How does a binder grip a surface where oily side chains lie right beside polar and positively charged ones? That is the problem posed by this site on the bacterial ribonuclease VapC, where helices and loops bring tryptophan, phenylalanine and leucine together with amides, lysines and arginines. Covering nonpolar groups favors binding, while burying polar ones without a partner is costly. All structures and changes in binding here are computed, and none has been confirmed by measurement.

The target sequence is MIVVDTSVWIDWFQNKSTPQVTTLDDIGDLTDVLIGDIILLEILQGERSDKLAAAIHSRLKRFGFVPMLTPELAVKAAANYRKLRGLGKTVRKTADLIIGTYCIEHGHKLLQNDRDFQPMADHLGLQLA

The starting binder, a nanobody, is QVQLVESGGGSVQAGGSLRLSCAASGSTSKIHLFGWFRQAPGKEREGVAALNKFLDVTYYADSVKGRFTVSLDNAKNTVYLQMNSLKPEDTALYYCAAALEYRGEEFSPEQYDYWGQGTQVTVSA

Residues are numbered sequentially along each chain, not by an antibody scheme. At the outset, the binder's CDR2 loop lies against the target's Trp12, Phe13 and the helix from Lys51 to Arg59. Its CDR1 meets target Phe13 and Asn15, while CDR3 reaches target Gln14, Asn15, Lys16 and Arg48. Every mutation is in the binder and is made on the best design so far.

Does the Gly104Asp variant bind more tightly than the starting design? No, it is predicted to bind less tightly. Gly104, in CDR3, only grazes the target's Arg48. An acid might seem a natural neighbor for arginine, but the variant has no reliably modelled pose, so the cause of the loss is unclear.

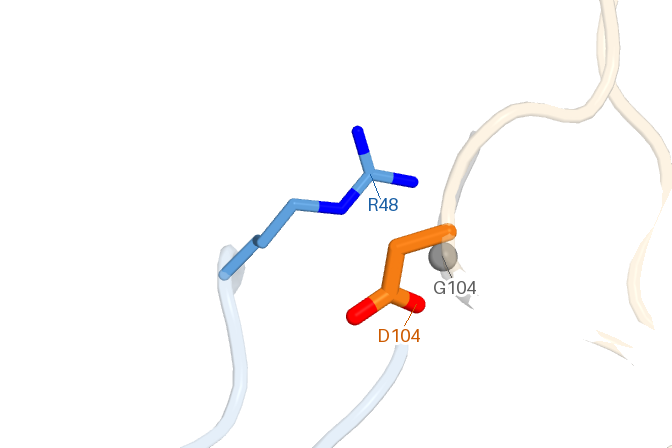
Gly104Asp is shown near Arg48, with the old residue in gray, the new one in orange and the target's residues in blue. These views use one predicted model apiece and draw its polar contacts as dashes; only those that persist from model to model count as bonds in the text.

Do Leu55Ala, Thr58Gln and Glu101Asp together affect binding? They seem to: predicted binding weakens greatly, and no dependable pose emerges. In CDR2, Leu55 rests against target Phe13, Ala55 and Ile56, and Thr58 makes a backbone hydrogen bond to target Lys51. Glu101, in CDR3, touches target Lys16. Losing leucine's nonpolar bulk is a plausible cause, but the three effects cannot be separated.

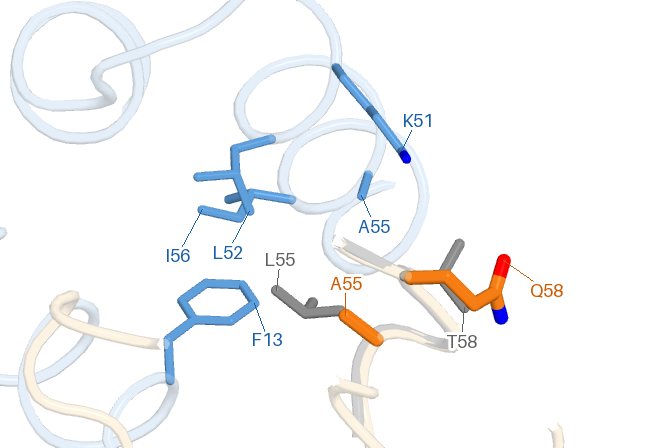
Leu55Ala and Thr58Gln are overlaid on the earlier pose, by target Phe13, Lys51, Leu52, Ala55 and Ile56.

Does Glu105Arg weaken binding? Yes, the prediction is that it does. Glu105, in CDR3, has no lasting contact with the target, and the variant's pose is uncertain. Swapping a negative charge for a positive one may be unfavorable near a site rich in lysine and arginine.

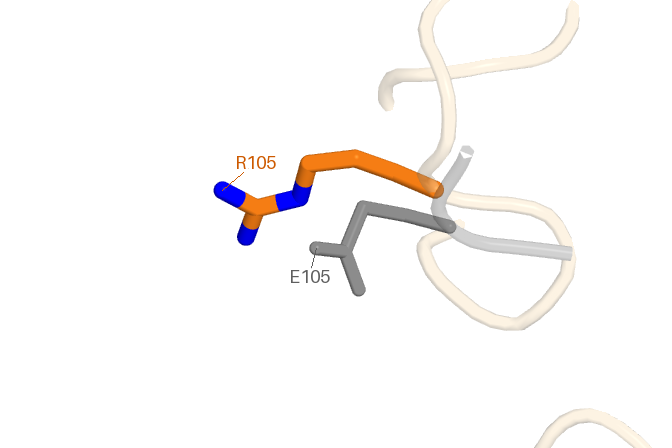
Glu105Arg is shown with no target residue close enough to draw.

If we make His32Leu, do we lose affinity? No, we are predicted to gain it. His32, in CDR1, hydrogen-bonds to the backbone of target Phe13 and touches Asn15. Leucine gives up that bond and nestles against the target's Gln14 and Asn15. Elsewhere, binder Glu101 gains a salt bridge to target Lys16, Phe54 a backbone hydrogen bond to target Arg59, and Val57 a contact with target Leu52. Leucine may let the whole binder seat better, and this variant becomes the best design so far.

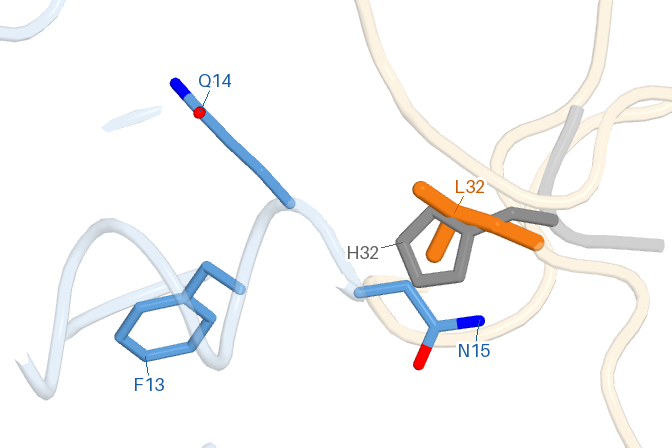
His32Leu is shown beside target Phe13, Gln14 and Asn15.

Does the Glu106Gln variant bind more tightly than the best design so far? No, far less tightly, by the prediction. Glu106, in CDR3, forms a salt bridge with the target's Arg48, and the variant cannot be placed with confidence. Glutamine has nearly the same shape without the charge, which suggests that the charge is what counts.

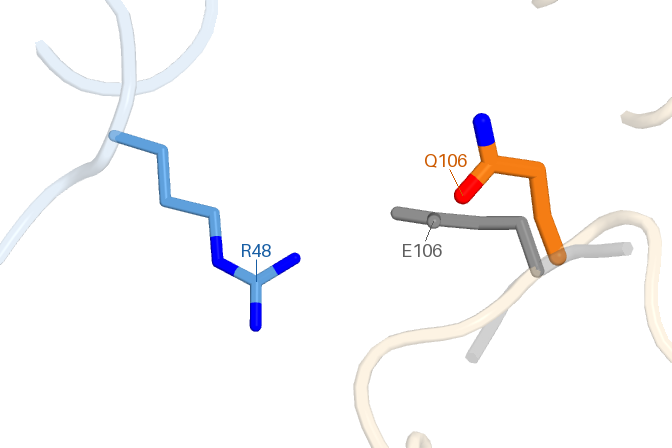
Glu106Gln is shown beside target Arg48.

Does Glu105Lys change how the binder holds the target? It seems to: computed binding weakens. Glu105 has no steady partner on the target, and the lysine variant yields no trustworthy pose. Both positive replacements fare worse, consistent with a longer-range charge effect, though a change in loop shape is also possible.

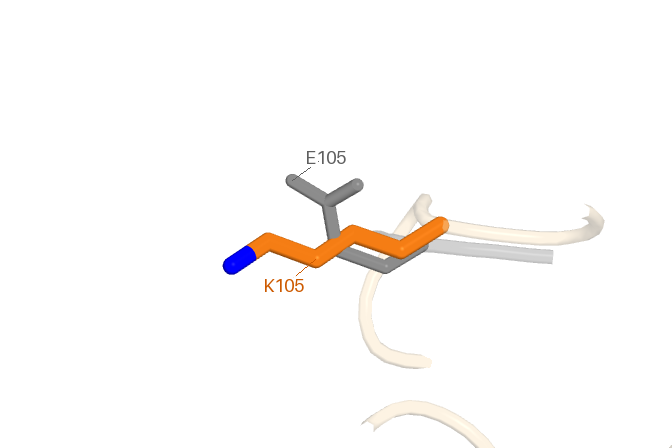
Glu105Lys is shown with no target residue within drawing range.

Does Gly104Asp weaken binding now that Leu32 is in place? No, it is predicted to strengthen it, and the mutation is kept. Neither glycine nor aspartate makes steady contact with the target here, but binder Tyr102 gains a backbone hydrogen bond to target Lys16. Aspartate may favor a useful CDR3 shape. The contacts do not explain the reversal from the earlier attempt, but it shows that a mutation's computed effect can depend on the rest of the binder.

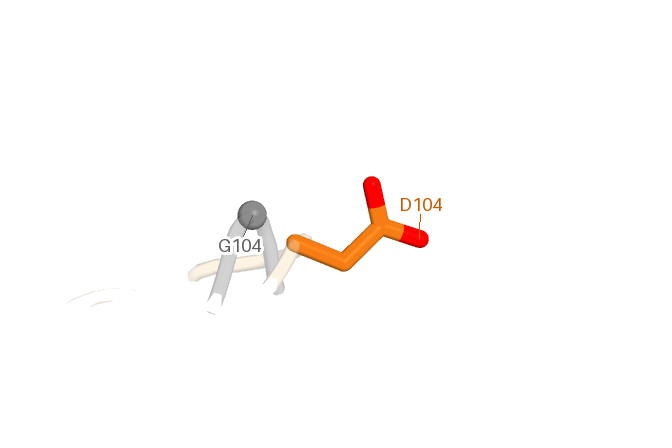
Gly104Asp is shown with no target residue near enough to appear.

If we make Phe54Ala, does affinity suffer? Yes, predicted affinity falls sharply. The ring of Phe54, in CDR2, lies against the target's Trp12, Phe13 and Arg59. The variant has no convincing pose, and a lone methyl group is probably too small to cover that surface.

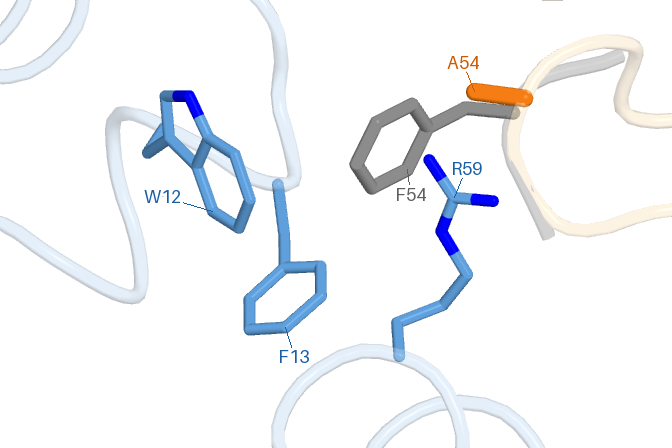
Phe54Ala is overlaid on the earlier pose, by target Trp12, Phe13 and Arg59.

Does the Phe54Tyr variant bind more tightly? No, it is expected to bind less tightly. Tyrosine still meets target Trp12 and Phe13 and makes the backbone hydrogen bond to Arg59, but it no longer packs against that arginine. Its hydroxyl finds no partner on the target and may nudge the ring out of place.

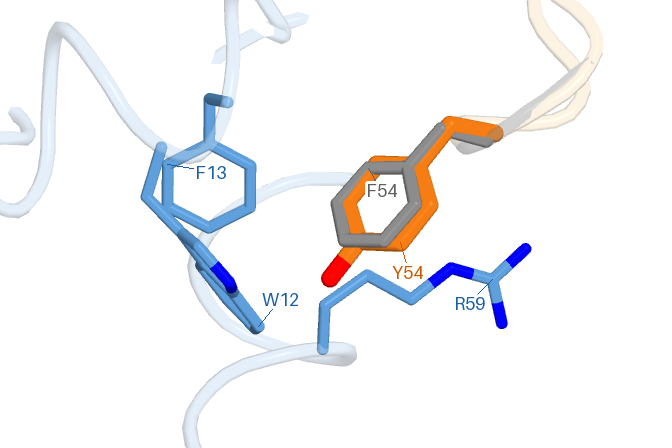
Phe54Tyr is shown among target Trp12, Phe13 and Arg59.

Does Phe54Ile make a difference to binding? It appears to: modelled binding weakens. Isoleucine loses the packing against target Trp12, Phe13 and Arg59, leaving only the backbone hydrogen bond to Arg59. Being oily is apparently not enough, and this shorter, branched side chain may lack the reach.

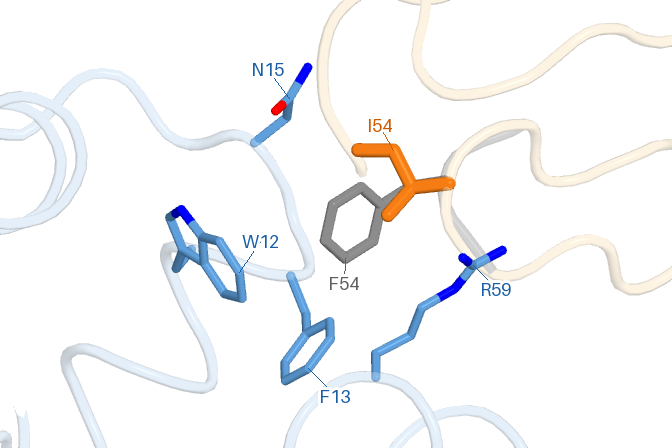
Phe54Ile is shown near target Trp12, Phe13, Asn15 and Arg59.

Does Tyr102His weaken binding? Yes, it is predicted to. Tyr102, in CDR3, leans on target Gln14, pairs with it backbone to backbone, and makes a backbone hydrogen bond to target Lys16. Histidine retains both Gln14 contacts but loses the bond to Lys16. The smaller ring may hold the loop in position less well.

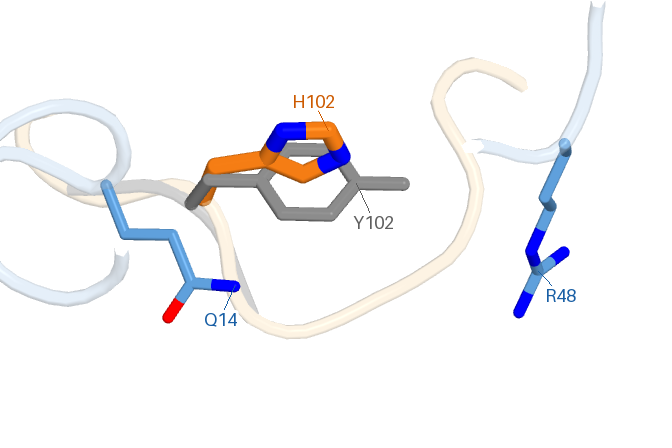
Tyr102His is shown near target Gln14 and Arg48.

If we combine Phe54Gln, Val57Tyr and Leu100Ser, do we lose affinity? No, predicted affinity stays about the same, and the variant is not carried forward. Gln54 touches target Phe13 and has the backbone bond to Arg59, but loses the packing on Trp12 and Arg59. Tyr57, in CDR2, adds target Ala55 to valine's contacts with Lys51 and Leu52. Ser100, in CDR3, preserves leucine's backbone hydrogen bond to target Asn15. Elsewhere, binder Leu55 leaves target Ala55, and the backbone bonds from binder Thr58 and Tyr102 to target Lys51 and Lys16 disappear. Gains and losses may cancel.

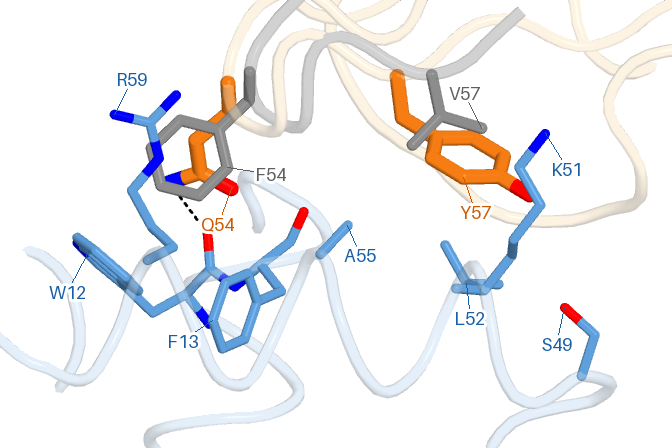
Phe54Gln and Val57Tyr are shown with target residues including Trp12, Phe13, Lys51, Leu52, Ala55 and Arg59.

Does the Val57Ala variant bind more tightly than the best design so far? No, it is computed to bind much less tightly. Val57 sits against the target's Lys51 and Leu52, and with alanine the pose becomes uncertain. This face of the helix seems to need more cover than one methyl group provides.

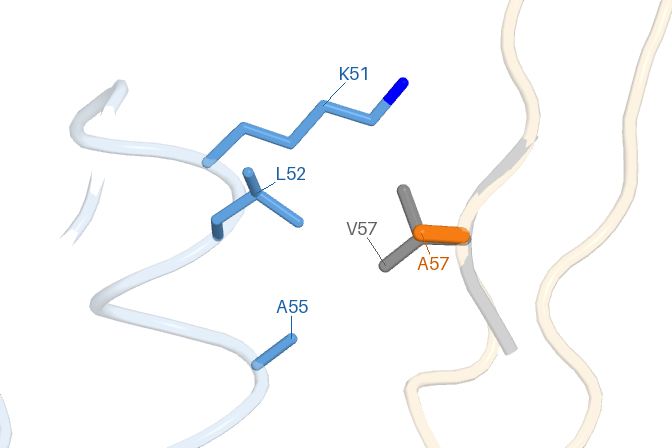
Val57Ala is overlaid on the earlier pose, by target Lys51, Leu52 and Ala55.

Do Phe54Lys, Val57Tyr and Leu100Met together affect binding? They seem to: predicted binding improves, and all three are kept. Like phenylalanine, Lys54 lies along target Trp12 and Phe13. It no longer packs on Arg59, but has the backbone bond to it and adds hydrogen bonds to Asn15 and the Trp12 backbone. A long carbon chain with a polar tip plausibly suits this mixed surface.

Tyr57 again extends valine's contacts to target Ala55, and Met100 holds the backbone bond to target Asn15. Binder Leu55 loses target Ala55, and Thr58 its bond to target Lys51. Since the earlier Tyr57 combination only broke even, Lys54 or Met100 probably contributes, but neither is tested alone.

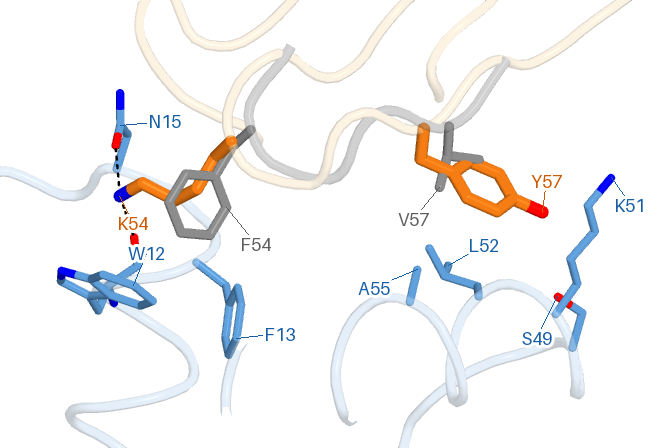
Phe54Lys and Val57Tyr are shown with target residues including Trp12, Phe13, Asn15, Lys51, Leu52 and Ala55.

Do Leu32Phe, Tyr59Arg and Tyr102Met weaken binding? Yes, predicted binding drops steeply. Phe32 merely brushes target Phe13 and Asn15, where leucine fits against Gln14 and Asn15. In CDR2, Tyr59 skims target Leu52, whereas arginine puts a positive charge near target Lys51. Met102 moves to target Phe13 and Leu52, abandoning tyrosine's bonds to Gln14 and Lys16. Binder Glu101 also loses target Asn15 and its salt bridge to Lys16. Repulsion and the broken polar network could both contribute.

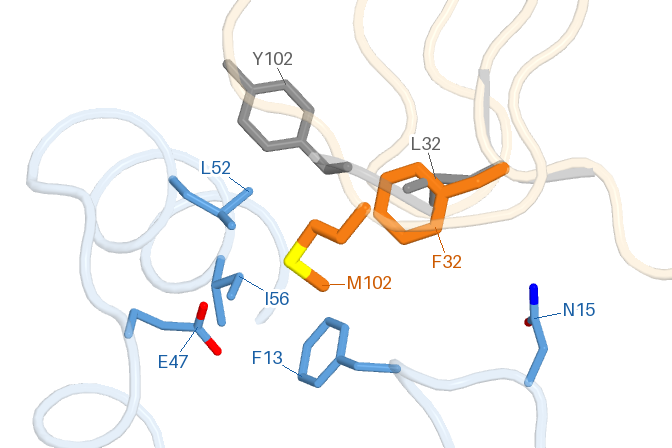
Tyr102Met and Leu32Phe are shown with the old binder overlaid on the new pose, near target Phe13, Asn15, Glu47, Leu52 and Ile56.

If we make Leu55Ile, do we lose affinity? No, we are predicted to gain it, and isoleucine stays. It keeps leucine's contacts with the target's Phe13 and Ile56 and adds one with Arg59. The two side chains are isomers, so the benefit probably comes from a better-fitting shape.

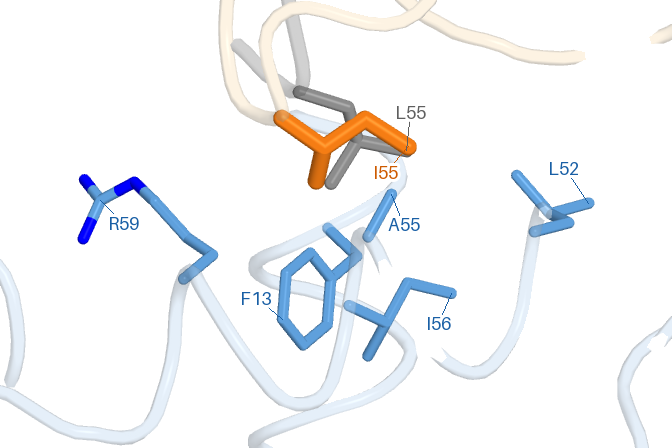
Leu55Ile is shown among target Phe13, Leu52, Ala55, Ile56 and Arg59.

Does the variant with Lys54Asn, Tyr59Arg and Tyr102Ser bind more tightly? No, far less tightly, as modelled. Asn54 loses lysine's contacts with target Trp12, Phe13 and Asn15, retaining only the backbone bond to Arg59. Arg59 of the binder finds no steady partner, where tyrosine lightly touches target Arg48 and Leu52. Ser102 holds target Gln14 but loses the bond to Lys16. Binder Thr58 regains its bond to target Lys51, yet Ile55, Tyr57 and Glu101 lose contact with target Ile56, Ala55 and Asn15, respectively. The interface seems to loosen broadly, and no single mutation can be blamed.

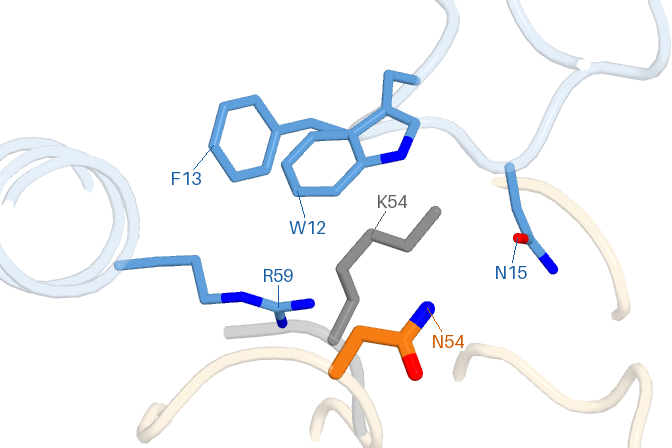
Lys54Asn is shown near target Trp12, Phe13, Asn15 and Arg59.

Does Tyr57Trp affect binding? It seems to: predicted binding weakens. Both rings rest on the target's Lys51, Leu52 and Ala55, so the contacts do not explain the difference. Tryptophan's extra bulk gains no new partner.

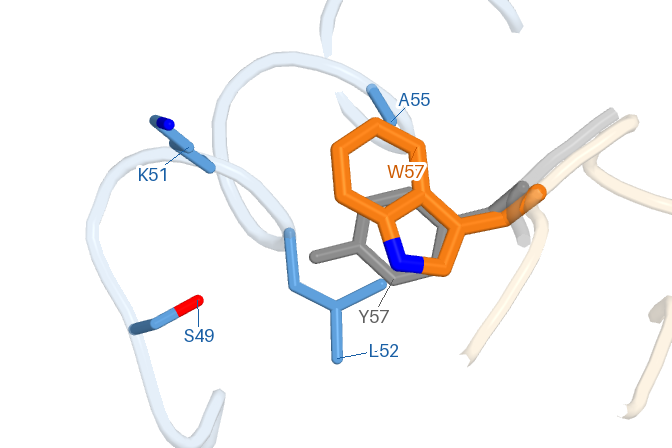
Tyr57Trp is shown beside target Ser49, Lys51, Leu52 and Ala55.

Which design comes out best? It is the one carrying His32Leu, Phe54Lys, Leu55Ile, Val57Tyr, Leu100Met and Gly104Asp. It is predicted to bind far better than the starting design, with moderate confidence in the modelled interface.

Its sequence is QVQLVESGGGSVQAGGSLRLSCAASGSTSKILLFGWFRQAPGKEREGVAALNKKIDYTYYADSVKGRFTVSLDNAKNTVYLQMNSLKPEDTALYYCAAAMEYRDEEFSPEQYDYWGQGTQVTVSA

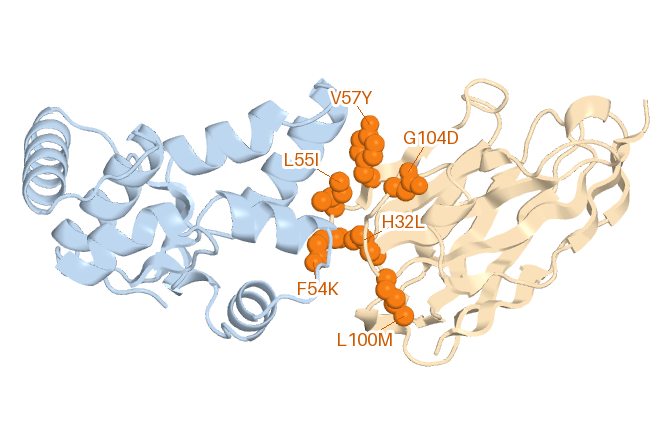
The final complex is shown with the target in pale blue, the binder in pale orange and the side chains that differ from the start as orange spheres.

What, then, does this target want from a binder? The predictions favor a CDR2 that covers its nonpolar surface. Binder position 54 does best with a side chain that reaches target Trp12 and Phe13: phenylalanine or, alongside Tyr57 and Met100, lysine with its added hydrogen bonds. Isoleucine suits position 55, against target Phe13, Ile56 and Arg59. Valine or tyrosine serves at 57, over target Lys51 and Leu52.

Along the polar edge, the predictions favor binder Leu32 against target Gln14 and Asn15, and Tyr102 with its backbone bonds to target Gln14 and Lys16. Binder positions 30 and 100 bond to target Asn15 through their backbones. Acids are favored in CDR3, with Glu101 paired to target Lys16, Glu106 to target Arg48, and Asp104 helping once Leu32 is present.

The predictions argue against alanine at binder positions 54 or 57, tyrosine or isoleucine at 54, tryptophan at 57, histidine at 102, a positive charge at 105 and loss of the charge at 106. Arginine at binder position 59 is also suspect, though it appears only in combination with other mutations.